The binder, an antibody Fv, covers a patch of a FeoA-like domain-containing ferrous iron transporter protein from Verrucomicrobiota, where a helix bearing both charged and hydrophobic side chains lies beside an exposed strand edge. Nothing here is measured in the lab: all structures and effects are computed predictions.

Target: MTTQPHQRTHGHGAPQRMKLTELPTGASGRVCELSGKVEVCQRLREMGFCESAVVDKISGRHTLLCQLCGVRVALSSVAAQHIVVEPIRGAAGRAA

Starting Fv: VH: QVQLVQSGAEVKKPGASVKVSCKASGYTSTNFSMNWMRQAPGQGLEWMGWIDDDLDVVTYADKFQGRVTFTLDTSISTAYMELSRLRSDDTAVYYCARGLDDPHPFDLAKWGQGTLVTVSS VL: DVVMTQSPLSLPVTLGQPASISCRSSQSLLDSEGKNVLHWYLQKPGQSPQLLIYLASNRLWGVPDRFSGSGSGTDFTLKISRVEAEDVGVYYCMQRRKPPPTFGQGTKLEIK

The predicted pose of the binder on its target:
């Protein structure tokens, strides 16, 4: 019964994942994967991009500005390519 | 061996800005990151945020977002914290801190000596 | 934010006697690898904080073995088996599990 109302996007086995750089400005995503060397991943987690963290993308061109719970993060697009998110539906919650 | 040396005490008026420096020495690692904390007189410790040069990432605690800026000058191994629109309740000792020279860092291991910033009208 | 609560806030101890400081977090500090991301610091009078214990129970190099840390999840303890004069200061626990890092209120240890 729960497979229908709460399926994220397409109901396929592959969730709609994208790099944080690809997340639209004003949208939110949930961190689902960090890519790169173990040391890089650990530092990104400690900067705020831990498992299941909700990231609100406030602005982004060369330097991305993101809001997480309790912290505001500015990062380069190079660093952001290490962060994979699943977009969160909830259009009314999109940041400006 | 490993040292963090901060700039000297400052007295400021409300509405001004302050820039505190933190020079690191004795590290062999090329990764340069720095945390900033503060401690109001007679009070506990409060984390302000973190900057990492290798990842090119800056993280600010929400309380300070919009008023604080962290920068690095890696050529002289120096981190900076600038706090703007100062208020009397910004009077505190400000600390820089980072991990040891260890590939498995736990950050906030080594602290600078502190910089007293007094904001008074 | 994760709230860190220490007890007692003031701890007068007779020289040579044991001391125990409690730290409780509002959320579990266990990470996905089973590590408790909690650290203990001592701030001696007029000095900056210095790390004593990391990941709940590991002593930093150079910290005397009379210091020990224990606990898991939400409840943690720092013990000093025999207090020495150099142990005077304020002890803080700090969590690094979930941003932002947060500190306990501090426990002031004094020789009575």
């Amino acid at each position: 019964m729960t497979t229908q109302p709460h399926q994220r996007t397409h109901g396929h086995g592959a969730p709609q994942r994208m790099k944080l750089t690809e997340l639209p400005t004003g949208a939110s995503g949930r961190v689902c994967e960090l890519s790169g060397k173990v040391e890089v991943c650990q530092r990104l987690r400690e900067m705020g991009f831990c498992e299941s963290a909700v990231v609100d993308k406030i602005s982004g061109r060369h330097t991305l500005l993101c809001q997480l719970c309790g912290v505001r993060v500015a990062l380069s697009s190079v660093a952001a390519q290490h962060i994979v998110v699943e977009p969160i539906r909830g259009a009314a919650g999109r940041a400006a | 061996q490993v040292q963090l040396v901060q700039s000297g005490a400052e007295v400021k008026k409300p509405g001004a800005s302050v820039k505190v420096s933190c020079k690191a020495s004795g590290y062999t690692s090329t990764n340069f990151s720095m945390n900033w904390m503060r401690q109001a007189p007679g009070q506990g410790l409060e984390w302000m945020g973190w900057i990492d040069d290798d990842l090119d990432v800056v993280t600010y605690a929400d309380k300070f977002q919009g008023r604080v800026t962290f920068t690095l000058d890696t050529s002289i191994s120096t981190a900076y914290m600038e706090l703007s629109r100062l208020r009397s309740d910004d009077t505190a000792v400000y600390y820089c801190a980072r991990g040891l020279d260890d590939p498995h860092p736990f950050d906030l291991a080594k602290w600078g000596q502190g910089t007293l910033v007094t904001v008074s009208s | 934010d994760v709230v860190m609560t220490q007890s007692p806030l003031s701890l007068p101890v007779t020289l040579g006697q044991p001391a125990s400081i409690s730290c409780r977090s509002s959320q579990s500090l266990l990470d996905s690898e089973g590590k408790n991301v909690l650290h203990w610091y001592l701030q001696k009078p007029g000095q900056s904080p210095q790390l004593l214990i990391y990941l709940a129970s590991n002593r930093l190099w150079g910290v005397p073995d009379r210091f020990s840390g224990s606990g898991s999840g939400t409840d943690f303890t720092l013990k000093i088996s025999r207090v020495e004069a150099e142990d005077v200061g304020v002890y803080y626990c700090m969590q690094r599990r979930k941003p932002p890092p947060t500190f306990g209120q501090g426990t002031k240890l004094e020789i009575k």

HC and LC mark the binder's heavy and light chains, each numbered sequentially rather than by an antibody scheme. At the start, HC D56, V58 and Y60 pair backbone to backbone with target S76, A74 and R72 on the strand, while HC D52 and D54 form salt bridges with target R43 on the helix.

## Round 1: HC 55

HC L55->W enlarges a CDR-H2 leucine that rests against target V40, R43 and L44. Predicted affinity falls sharply. The variant cannot be placed reliably on the target, and a plausible reason is that the rigid indole is too bulky for this spot.

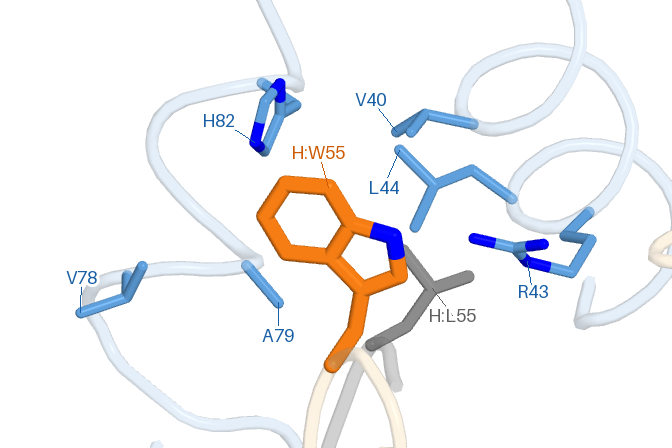
HC L55->W laid onto the earlier design's pose near target V40, R43 and L44, with the old side chain gray, the new one orange and target residues blue. Dashes in these pictures mark polar contacts in a single prediction; the text goes by what most predictions agree on, which may be fewer bonds.

## Round 2: HC 55

HC L55->Y puts a phenol in place of the same leucine, next to target V40, R43 and L44. The variant is predicted to bind worse, and the starting design remains the incumbent. Its binding geometry is uncertain, but both results suggest that aromatic rings fit poorly here.

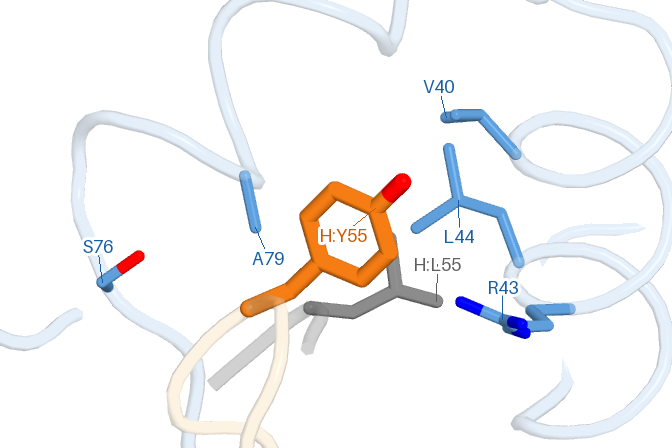
HC L55->Y with target V40, R43, L44, S76 and A79.

## Round 3: HC 51

HC I51->L alters a CDR-H2 residue that only grazes target M47. The mutation is predicted to be tolerated, without a gain, and is not kept. The leucine has no lasting contact, and HC D62 loses a hydrogen bond to the target G70 backbone at no apparent cost. The position seems peripheral.

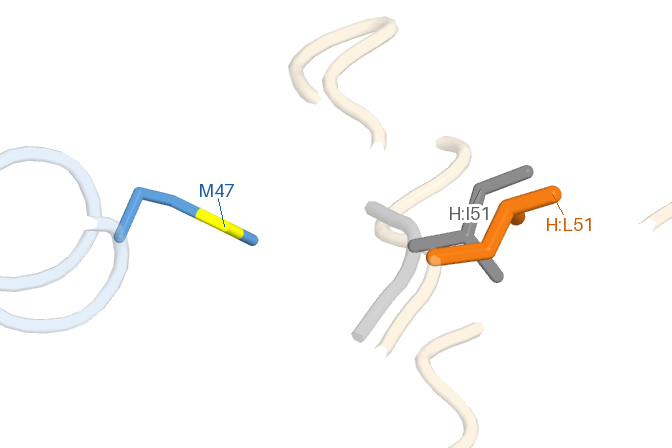
HC I51->L beside target M47.

## Round 4: HC 52, 59 and 103

The mutations are HC D52->Y/T59->F/P103->H. HC D52 bridges to target R43 and touches M47, HC T59 hydrogen-bonds to the target M47 backbone and contacts M47, V71 and V73, and HC P103 has no regular partner. Together they are predicted to be severely damaging. No dependable complex emerges; a lost salt bridge or crowding by the new rings could be responsible, but the effects cannot be separated.

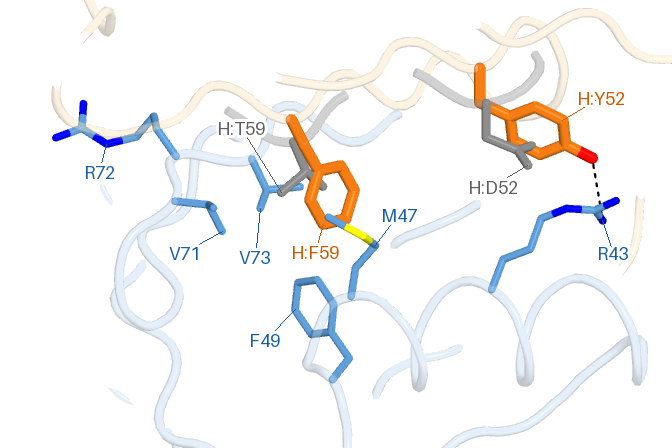
HC D52->Y/T59->F among target R43, M47, V71 and V73.

## Round 5: LC 100

LC P100->R replaces a CDR-L3 proline lying against target G70. Predicted affinity holds level, so the proline stays. The arginine reaches target G70 and V71, and HC D62 again gives up a hydrogen bond to target G70. There is probably room for a flexible side chain beside this loop.

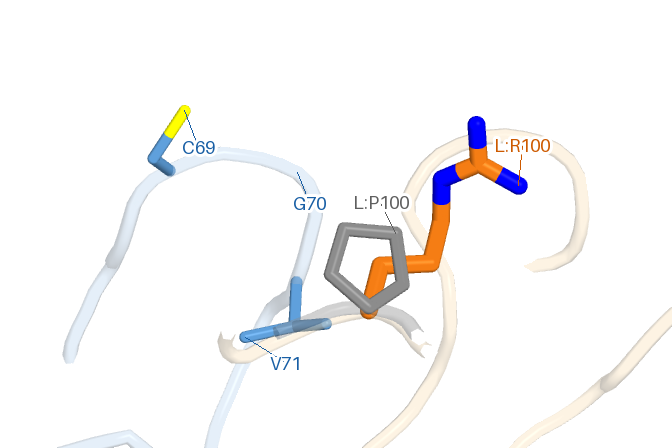
LC P100->R at target C69, G70 and V71.

## Round 6: HC 57

HC V57->A trims a CDR-H2 valine that contacts target M47 and L75. This design is predicted to bind better and becomes the incumbent. Alanine keeps both partners, while HC L55 gains contact with target A79 and a backbone hydrogen bond to target S76. HC N31 also meets target R43, although HC D52 leaves target M47 and HC D62 loses a bond to target G70. The smaller side chain likely lets the loop settle closer.

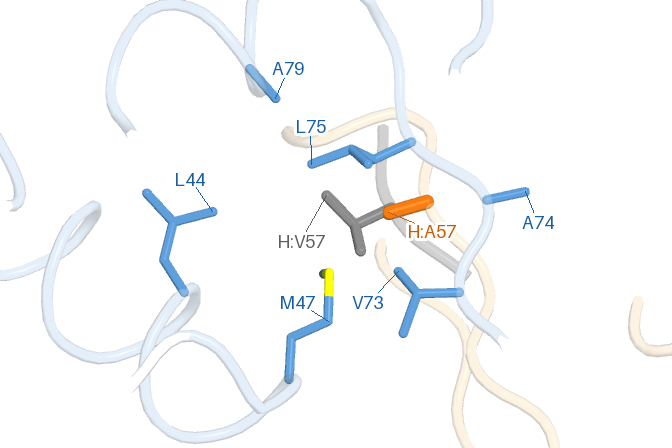
HC V57->A with target L44, M47, L75 and A79.

## Round 7: HC 55

HC L55->M changes the leucine, now touching target R43, L44, M47 and A79. The swap is predicted to be neutral and is not carried forward. Methionine retains those contacts and adds target V40 and a backbone pairing with target S76. A flexible hydrophobic chain apparently adapts where rings do not.

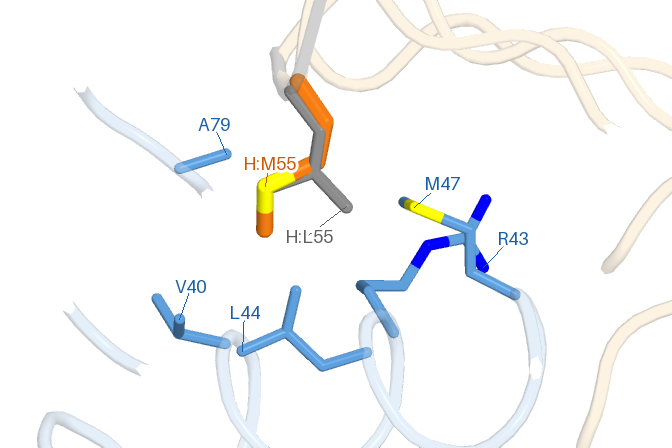
HC L55->M against target V40, R43, L44, M47 and A79.

## Round 8: HC 99, LC 100 and 101

HC G99->S comes with LC P100->A/P101->L. Of the old residues, only LC P100 steadily touches the target, at G70. Predicted affinity rises, and all three mutations enter the incumbent.

LC A100 merely brushes target G70 and V71, and the other two still lack stable contacts. Elsewhere, HC H104 now lies against target Q42 and E46 and hydrogen-bonds to the latter, while HC N31, W50 and L55 lose touch with target R43, E46 and M47, respectively. The gain may come from an indirect repositioning of CDR-H3, with no single mutation clearly responsible.

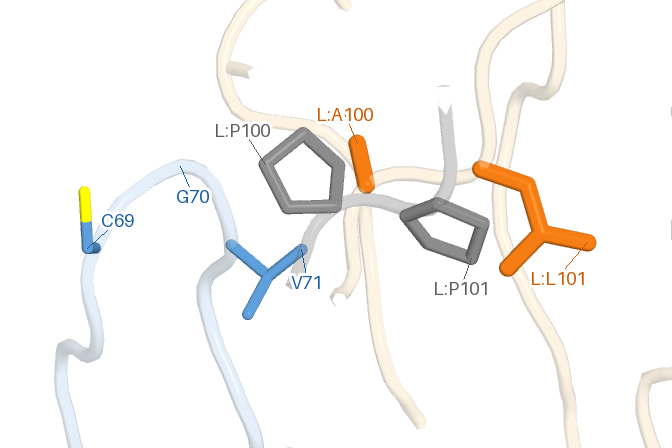
LC P100->A/P101->L near target C69, G70 and V71.

## Round 9: HC 54 and 59

HC D54->Y/T59->V replaces an aspartate salt-bridged to target R43 and a threonine resting on target V71 and V73. The pair is predicted to be advantageous and is kept. The tyrosine lies against target V40 and R43, and the valine adds target M47 to the threonine's partners. Broader nonpolar contact may outweigh the lost charge pair, especially as HC D52 still bridges to target R43, though either mutation could account for the gain.

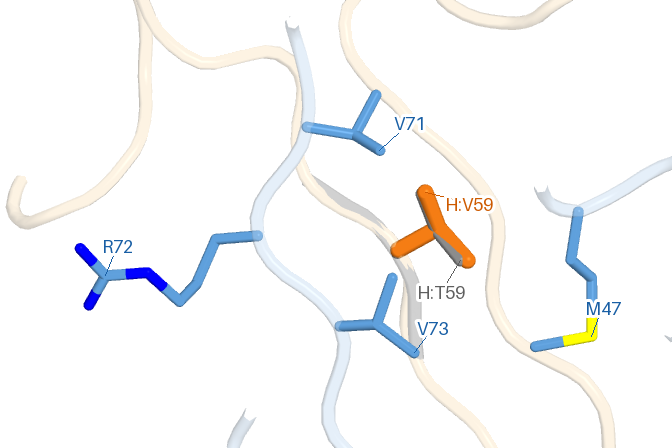
HC T59->V with target M47, V71, R72 and V73.

## Round 10: LC 33

LC E33->N removes a charge from a CDR-L1 position with no persistent target contact. Predicted affinity is essentially unchanged, and the incumbent stands. Asparagine does not engage the target either, which probably explains the indifference.

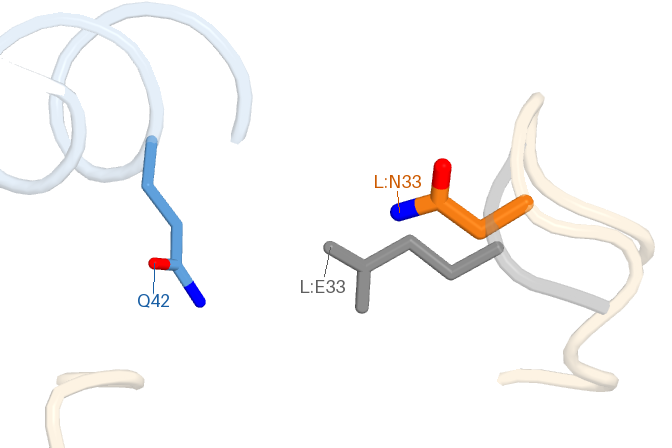
LC E33->N and target Q42.

## Round 11: HC 56 and 105, LC 100

HC D56->Y/P105->Y is combined with LC A100->I. HC D56 touches target S76 and pairs with its backbone, HC P105 sits on target R43, and LC A100 skims target G70 and V71. The variant is predicted to bind far worse. Without a trustworthy bound structure, the contacts offer no explanation, although added bulk at any of the three sites is a candidate.

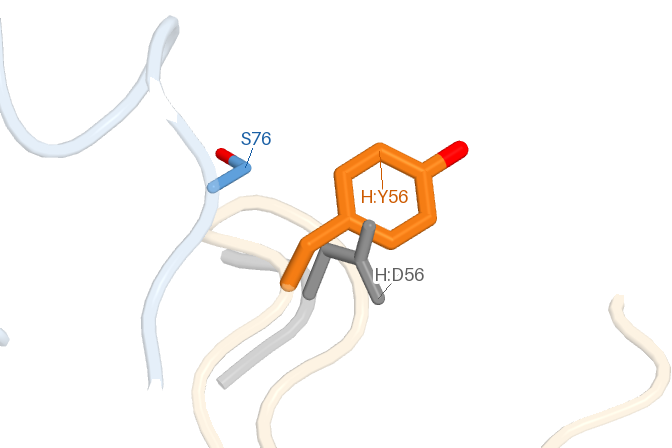
HC D56->Y beside target S76.

## Round 12: HC 57, LC 100

HC A57->F and LC A100->L enlarge two alanines, the first touching target L75 and the second just reaching target G70 and V71. Predicted affinity falls steeply. The phenylalanine contacts target L44, M47, L75 and A79, and the leucine contacts target V71. However, HC L55 and D56 lose their backbone hydrogen bonds to target S76, and HC L55 leaves target A79. The ring probably props CDR-H2 away from the strand, though the LC mutation may contribute.

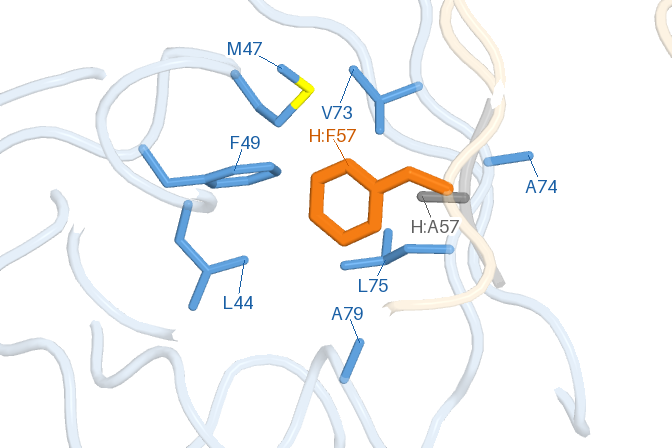
HC A57->F among target L44, M47, L75 and A79.

## Round 13: HC 57

HC A57->N alone replaces the alanine facing target L75. It is predicted to be highly damaging. The complex is no longer well defined, perhaps because a larger, polar side chain suits this tight hydrophobic site poorly.

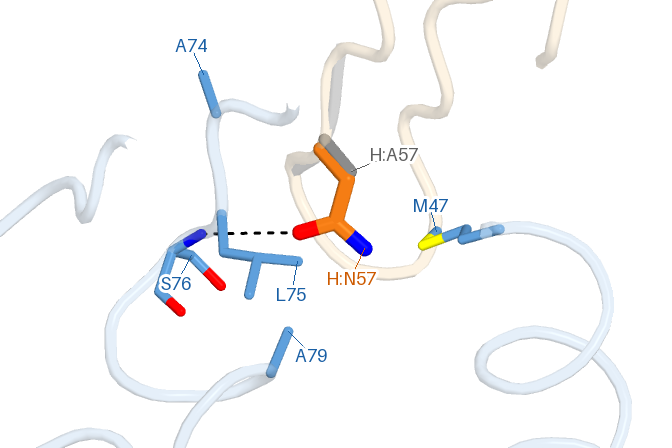
HC A57->N with target M47, A74, L75 and S76.

## Round 14: LC 33

LC E33->M swaps the glutamate, which has no steady partner on the target, for a hydrophobic residue. The change is predicted to be tolerated but brings no advantage and is dropped. Methionine finds no partner either, consistent with a position outside the interface.

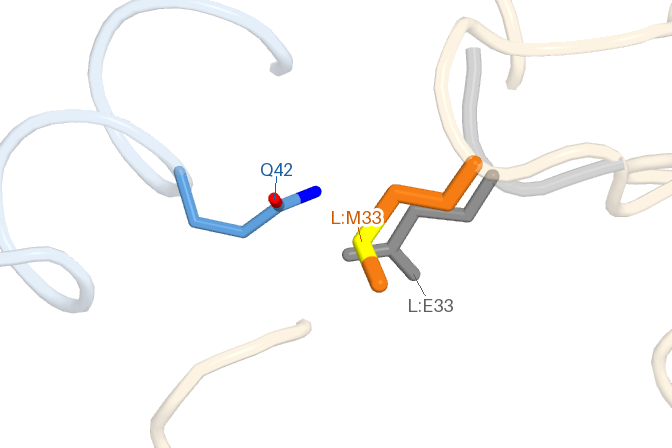
LC E33->M and target Q42.

## Round 15: HC 54 and 59, LC 100

HC Y54->E/V59->T accompanies LC A100->P. The tyrosine contacts target V40 and R43, the valine contacts target M47, V71 and V73, and the alanine grazes target G70 and V71. This combination is predicted to bind worse than the incumbent.

The glutamate forms a salt bridge with target R43 but misses V40, the threonine loses target M47, and HC L55 slips off target L44. The proline settles on target G70 and V71. This roughly mirrors round 9, suggesting that nonpolar contact with the helix matters more than another charge pair.

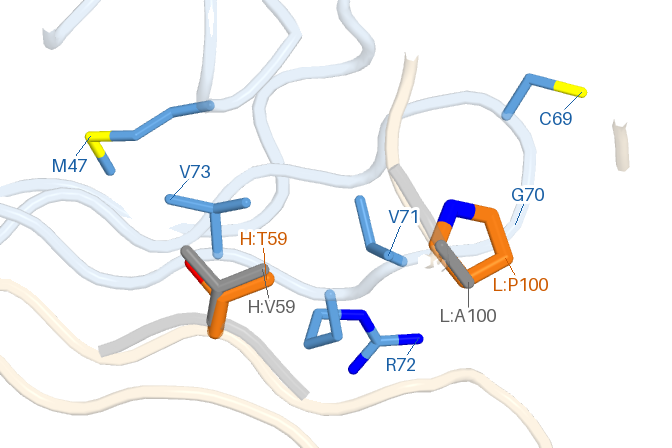
HC V59->T and LC A100->P with target M47, G70, V71 and V73.

## Round 16: HC 57 and 106

HC A57->K/F106->N changes the alanine on target L75 and a CDR-H3 phenylalanine covering target E46 and M47. A large fall in predicted affinity follows. No reliable arrangement of the complex is found; burying a long charged chain and removing an aromatic cover could each contribute.

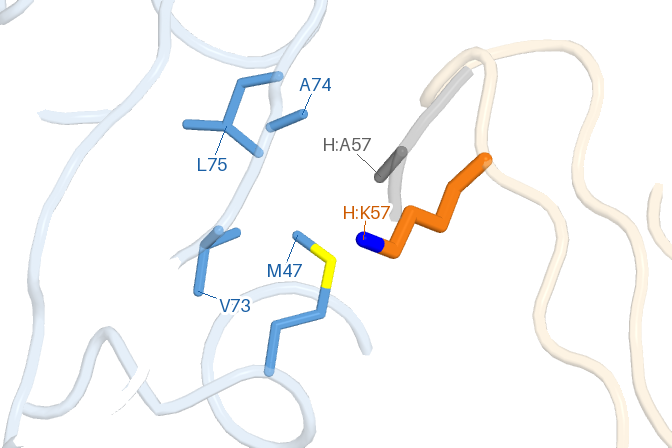
HC A57->K near target M47, V73, A74 and L75.

## The resulting design

The best design is the incumbent from round 9, carrying HC D54->Y/V57->A/T59->V/G99->S and LC P100->A/P101->L. It is predicted to bind far better than the start, with a confidently modelled interface.

Final Fv: VH: QVQLVQSGAEVKKPGASVKVSCKASGYTSTNFSMNWMRQAPGQGLEWMGWIDDYLDAVVYADKFQGRVTFTLDTSISTAYMELSRLRSDDTAVYYCARSLDDPHPFDLAKWGQGTLVTVSS VL: DVVMTQSPLSLPVTLGQPASISCRSSQSLLDSEGKNVLHWYLQKPGQSPQLLIYLASNRLWGVPDRFSGSGSGTDFTLKISRVEAEDVGVYYCMQRRKPALTFGQGTKLEIK

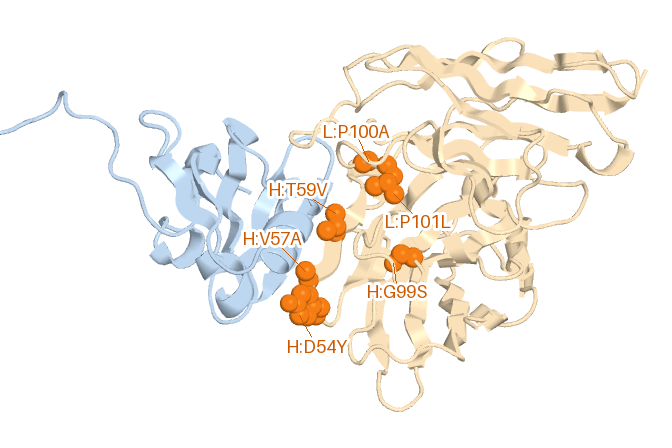
The whole final complex, with the target pale blue, the binder pale orange and side chains that differ from the start as orange spheres.

## What this target wants

The predictions favor a binder whose backbone at HC 56, 58 and 60 stays paired with target S76, A74 and R72, with HC D62 holding target Q67, G70 and V71. They prefer a small alanine at HC 57 and leucine or methionine at HC 55. The favored combination around the helix has aspartate at HC 52 for target R43, tyrosine at HC 54 over target V40 and R43, and valine at HC 59 reaching target M47. HC H104, HC F106 and LC R96 surround target E46, possibly helped by the joint changes at HC 99, LC 100 and LC 101.

The predictions argue against aromatic rings at HC 55 and against bulky or polar residues at HC 57, while LC 33 matters little. Extra side-chain contact is not expected to help if it costs the backbone pairing with the target strand.